Q: What are the two sequences?

A: The target, a ferredoxin from Actinomycetes: MRIRLDRTMCDGFGICAKHAPAYFSLDDWGYAALVGNGEVPEPDQPAVTRALLDCPAHAIVEMAGGTTELSPDTDTHEPEWGIVR

The starting minibinder, 92 residues long: PPSARTLARRIAALLRRNGLSRERARRIGRYMRDLVREIERAGGRASPRDVERAYIRLDGISNFVARLRDPDAERAAREYRRAVERKIRAAQ

This is the structural model for those sequences.
Amino acid sequence: MRIRLDRTMCDGFGICAKHAPAYFSLDDWGYAALVGNGEVPEPDQPAVTRALLDCPAHAIVEMAGGTTELSPDTDTHEPEWGIVR
Amino acid sequence: PPSARTLARRIAALLRRNGLSRERARRIGRYMRDLVREIERAGGRASPRDVERAYIRLDGISNFVARLRDPDAERAAREYRRAVERKIRAAQ
């Protein structure tokens, strides 16, 4: 799961940081910023999904799945797990 | 006492008085009315997780309105929160 945050859409409710504090920080005005690079490992995906769903401005967007995005992993060794071919 | 939906509409009007665009105020008012509808649809079957989720959204609404520093909006938001909290208790 990969996400991005459009700060221009954020209304400053702070809901995302309550759902997923490891992935969203709040500035002094209550506006969100993404912590890290937007990659969400499977154990954290439920909480981040709640942040997306409950955002009043829908400022958090799920990117297309990680399979296409990051060809770097596939061109390093391709190993393999073959499903990434 | 006014319904939670009536209070959501009143708050949307107060947002416009505080300089929010018509589109933003309408979106936030709808968010607040949708929260009421979601709780009502639970019909006494709200899980503990559903309740926690509802309180997180109430906290976000209260925090947002408090930053406007408008006493009328803050009072309407407290009334809205109380009305929604009554519905949450009924949905448990």

Q: Where do they meet?

A: The binder's second and third helices cover target loop residues D11, G12, F13, W29, P56 and A57, and helical residues I15, K18, H19, R50 and D54. All structures here are modelled, and every outcome is a prediction drawn from them rather than a measurement.

Q: What does R57→Y do in the binder's third helix? The arginine lies against target I15 and forms a salt bridge with D54.

A: The variant scores far below the parent sequence, the best design so far. It has no reliable pose. Tyrosine loses the charge, and its rigid ring may fit poorly here.

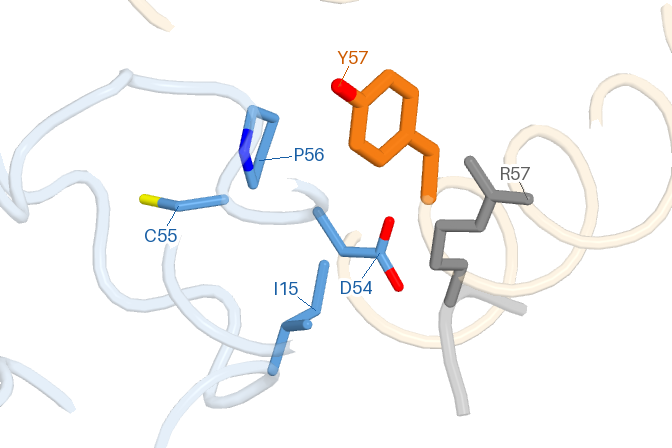
R57→Y near target I15 and D54, with the old side chain gray, the new one orange and target residues blue. These views use one predicted model apiece and draw its polar contacts as dashes; the text counts only contacts that most of the models share.

Q: And I28→Q, in the second helix, where isoleucine rests on target F13?

A: It ranks far worse, with no convincing placement. A polar amide is probably a poor partner for that aromatic ring.

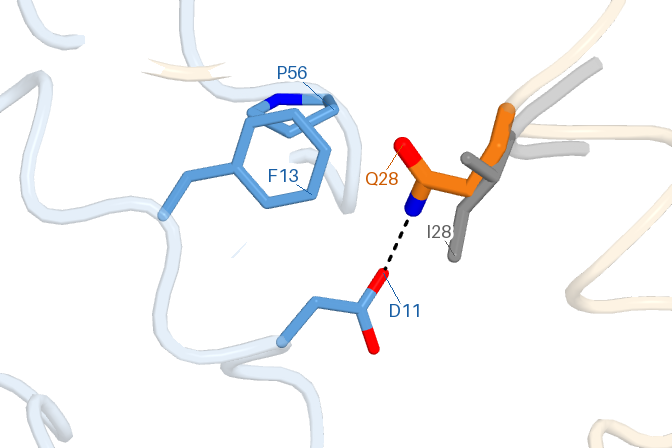
I28→Q near target D11, F13 and P56.

Q: What about G60→L with R67→Q? Binder G60 grazes target F13 and I15, while R67 touches W29 and hydrogen-bonds to the G12 and W29 backbone.

A: The pair comes out far behind in the prediction. The pose is uncertain. Leucine may crowd the interface, or glutamine may fall short of the backbone.

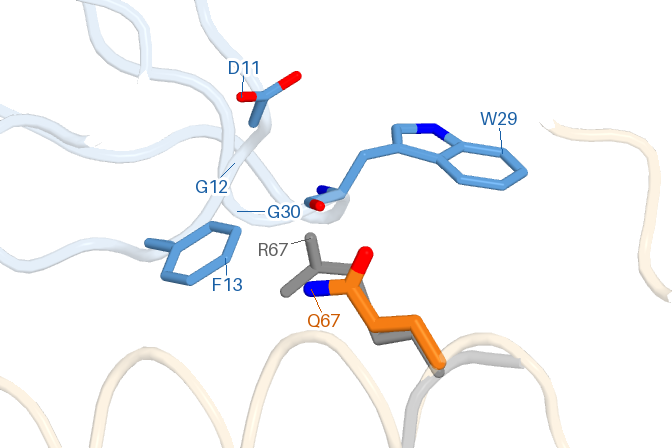
R67→Q near target G12 and W29.

Q: Binder R49 sits near the like-charged target R50, and R53 makes a salt bridge with D54. How do R49→K and R53→K fare?

A: Together they are predicted to bind far worse, and no dependable pose emerges. Both charges remain, so arginine's reach or shape may matter at one or both positions.

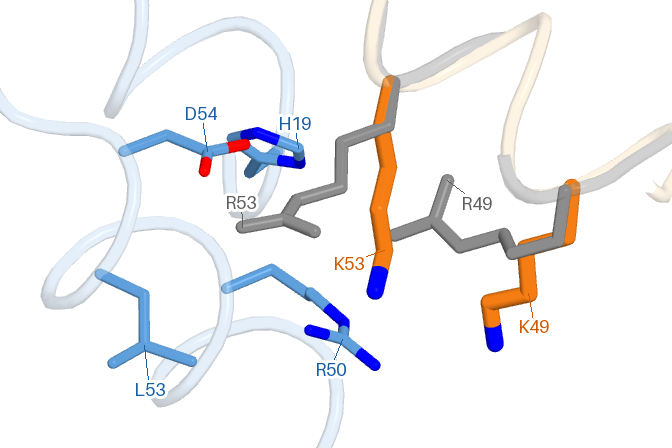
R49→K and R53→K near target R50 and D54.

Q: What about I61→L, another third-helix residue touching target F13?

A: It scores about level, and the parent sequence stays. Leucine keeps the contact, suggesting that either hydrophobic shape serves.

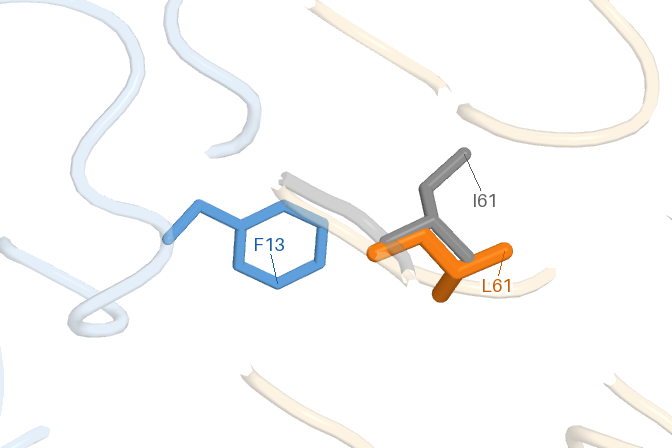
I61→L beside target F13.

Q: And R67→K, at the arginine that reaches the target's G12 and W29 backbone?

A: This ranks better and becomes the parent sequence. Lysine keeps both hydrogen bonds and leans on G12 instead of W29, so its smaller tip may fit the loop more neatly. Elsewhere, binder R49 moves away from target R50, binder Y31 leaves F13, and R57 loses its salt bridge with D54.

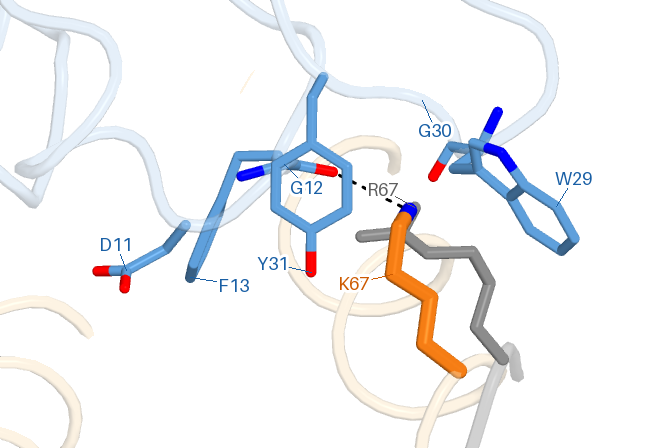
R67→K beside target G12 and W29.

Q: Binder G60 and N63 both just brush target F13. What happens with G60→L and N63→F?

A: The variant is computed to be very unfavorable, without a trustworthy pose. Both variants carrying L60 fall far behind, hinting at limited room, though neither tests it alone.

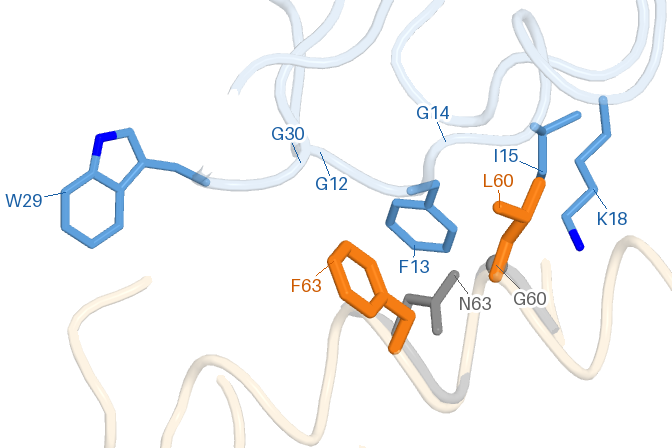
G60→L and N63→F near target G12, F13 and I15.

Q: What of R41→A, a second-helix position with no lasting target contact?

A: The ranking is essentially unchanged, so it is not kept. Alanine makes no steady contact either, although binder Y31 returns to target F13.

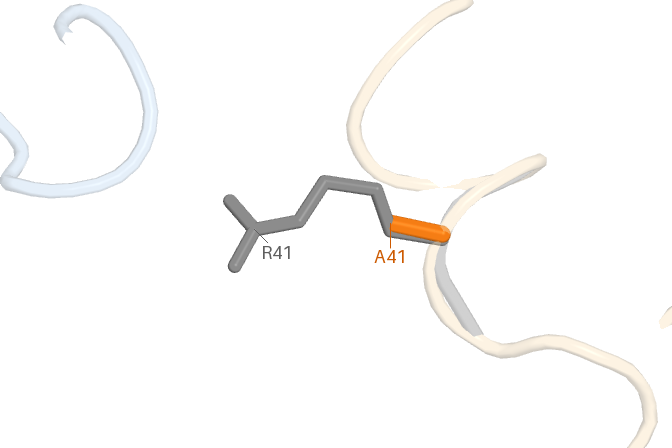
R41→A, with no target residue close enough to show.

Q: How about D59→Q with N63→I? Binder D59 pairs with target K18, and N63 skims F13.

A: They score below the parent sequence. Q59 hardly reaches K18, and I63 only grazes G12 and F13. The lost salt bridge is a plausible cause, but the two substitutions cannot be separated.

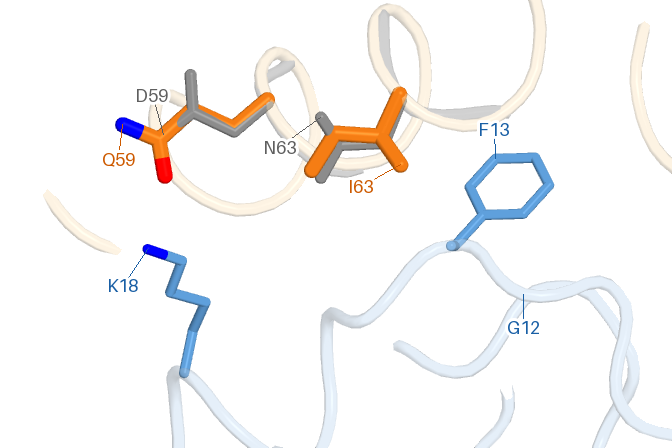
D59→Q and N63→I near target G12, F13 and K18.

Q: And K67→D, where lysine hydrogen-bonds to the target's G12 and W29 backbone?

A: It is predicted to bind far worse, and its placement is unresolved. Aspartate is short and cannot donate hydrogen bonds to backbone carbonyls, which likely explains the drop.

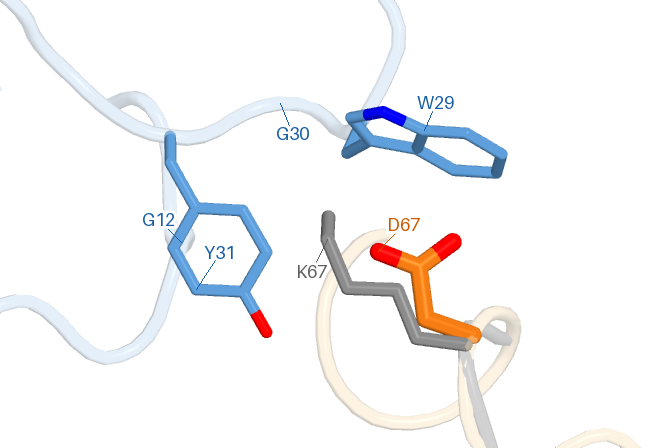
K67→D near target G12 and W29.

Q: What do R30→T and R57→L do? Binder R30 has no steady contact, and R57 lies on target I15 and D54.

A: They come out ahead in the prediction, and both are carried forward. T30 stays off the target, while L57 touches the same two residues. With arginine's salt bridge already gone, a compact hydrophobic group may suit I15 better, though T30 could also contribute.

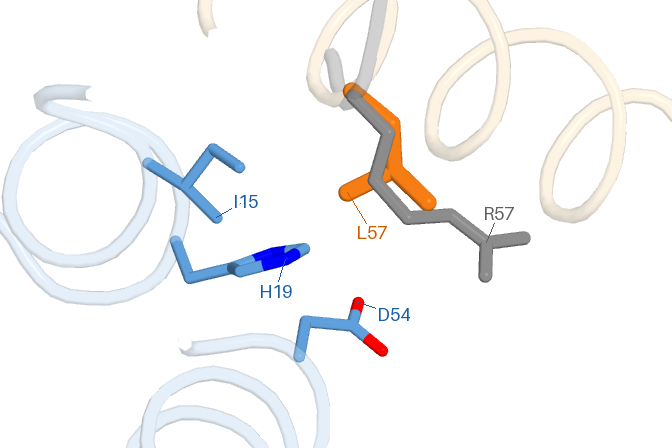
R57→L beside target I15, H19 and D54.

Q: What about R24→K with I28→D? In the second helix, R24 forms a salt bridge with target D11 and I28 meets F13.

A: The variant ranks far worse and finds no clear pose. Aspartate would put a negative charge against F13 and near D11, probably at a cost, and lysine may weaken the bridge.

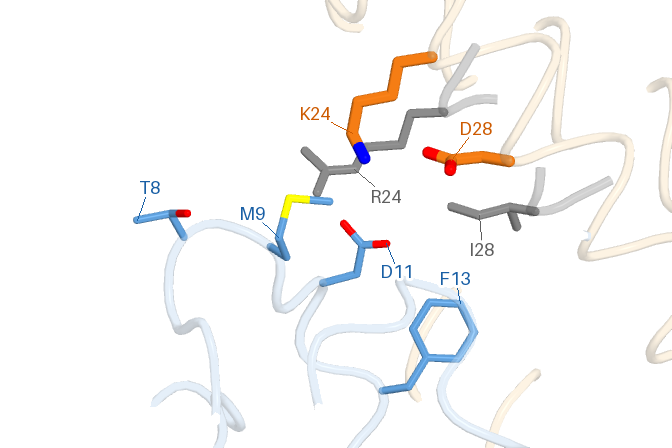
R24→K and I28→D near target D11 and F13.

Q: And A42→R, at a second-helix position that makes no regular target contact?

A: It scores far below the parent sequence. The pose shifts: binder L20 meets target D11 and F13, binder Y31 loses D54 and P56, and R53 stops packing against D54. R42 itself stays off the target, so its contacts do not explain the shift.

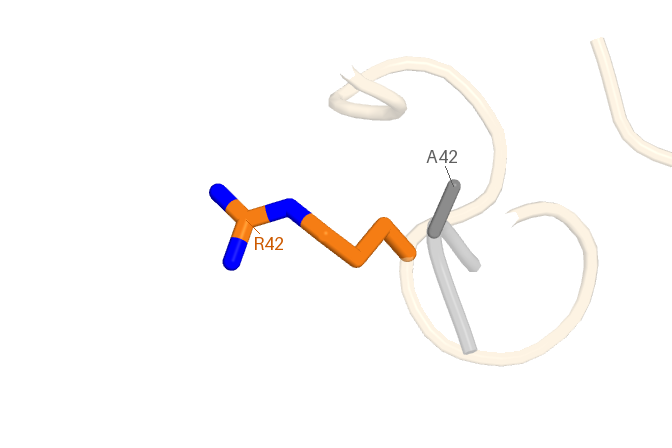
A42→R, with no target residue near enough to draw.

Q: Binder L57 touches target I15 and D54, and F64 covers D11 and F13. How do L57→F and F64→L fare?

A: The swap is computed to be strongly unfavorable, leaving the pose in doubt. A ring may be awkward at 57, as tyrosine suggests, and leucine at 64 may cover F13 less well.

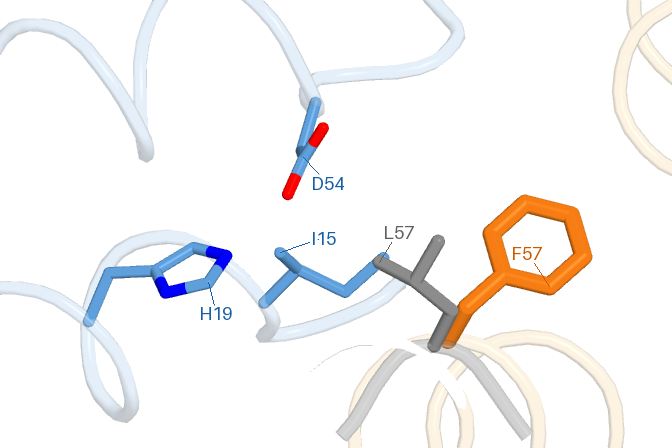
L57→F near target I15, H19 and D54.

Q: What about I28→L with R53→Q? Binder I28 contacts target F13, while R53 lies along R50 and pairs with D54.

A: This comes out far behind in the prediction, with no settled pose. Glutamine cannot keep the salt bridge, but leucine's different branching could matter too.

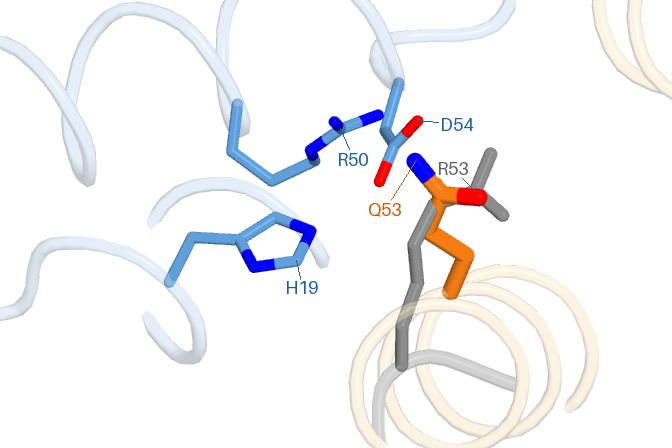
R53→Q near target R50 and D54.

Q: And Y31→N in the binder's second helix? Tyrosine rests on target P56 and hydrogen-bonds to the D54 backbone.

A: It ranks far worse, and the model cannot place it reliably. Asparagine is probably too small and polar to replace a ring against proline.

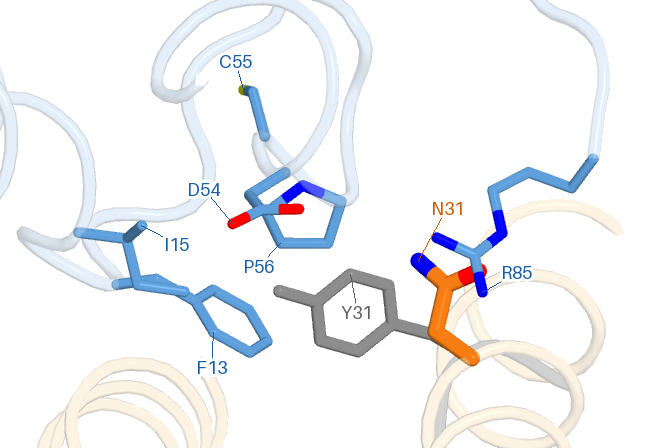
Y31→N near target I15, D54 and P56.

Q: What does I61→G do to the binder's contact with target F13?

A: The variant is predicted to bind far worse and lacks a credible pose. Glycine removes the hydrophobic side chain and may also loosen the helix.

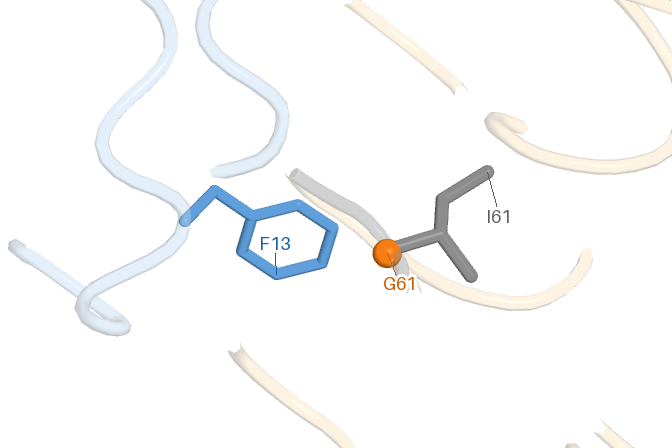
I61→G near target F13.

Q: How about R24→P with L57→R? Binder R24 bridges to target D11, and L57 sits on I15 and D54.

A: They score far below the parent sequence, with no firm placement. Earlier designs hold a pose with R57, so suspicion falls on proline, which removes the salt bridge and can disrupt a helix.

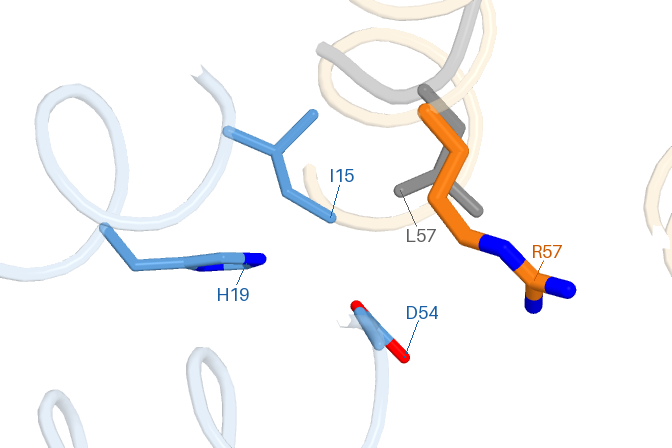
L57→R beside target I15, H19 and D54.

Q: And Y31→F with I39→V? Binder Y31 touches target P56 and the D54 backbone, while I39 has no steady contact.

A: The pair ranks better and is kept. F31 gives up the hydrogen bond but contacts both I15 and P56, V39 stays off the target, and binder I61 loses contact with F13. The ring seems to matter more than the hydroxyl, although V39 may share the credit.

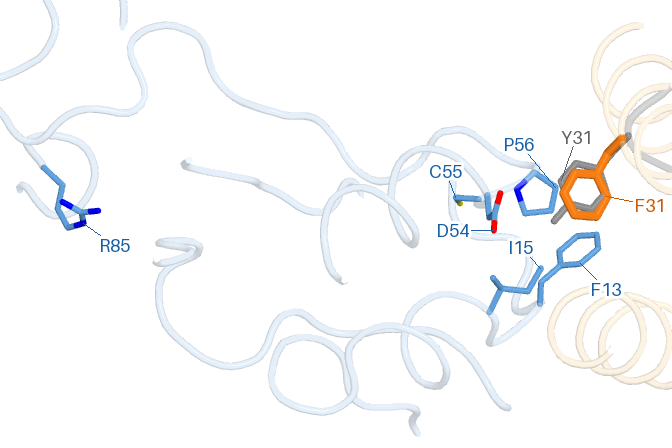
Y31→F beside target I15, D54 and P56.

Q: Which design is best overall?

A: That last variant, carrying R30→T, Y31→F, I39→V, R57→L and R67→K. It ranks far better than the start and has a confidently predicted interface.

Its sequence: PPSARTLARRIAALLRRNGLSRERARRIGTFMRDLVREVERAGGRASPRDVERAYILLDGISNFVAKLRDPDAERAAREYRRAVERKIRAAQ

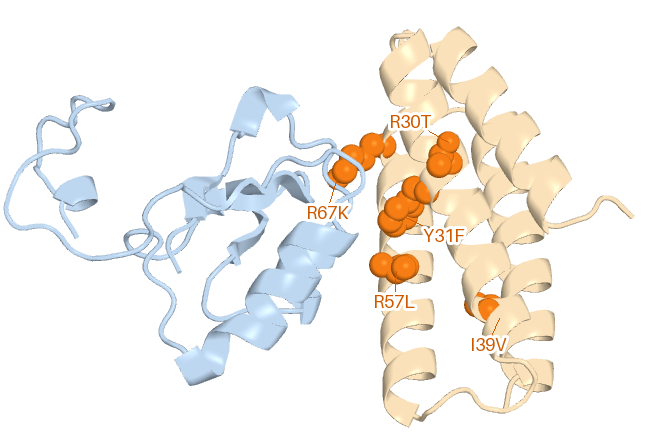
The final complex, with the target pale blue, the binder pale orange and the side chains that differ from the start as orange spheres.

Q: What does this target want from a binder?

A: The predictions favor hydrophobic cover for target F13, I15 and P56, supplied by binder I28, F31, I56, L57 and F64. Position 31 appears to need a ring, 57 does well with leucine, and 61 accepts isoleucine or leucine. Around this patch, the favored design pairs binder R24 with target D11 and R53 with D54, while R27 and K67 hydrogen-bond to the target backbone at A57 and W29.

The predictions disfavor glutamine at binder position 28, asparagine at 31, arginine at 42, tyrosine at 57, glycine at 61 and aspartate at 67. Bulk at 60 and replacing R24, R53, D59 or F64 also look risky, though that evidence comes only from paired substitutions.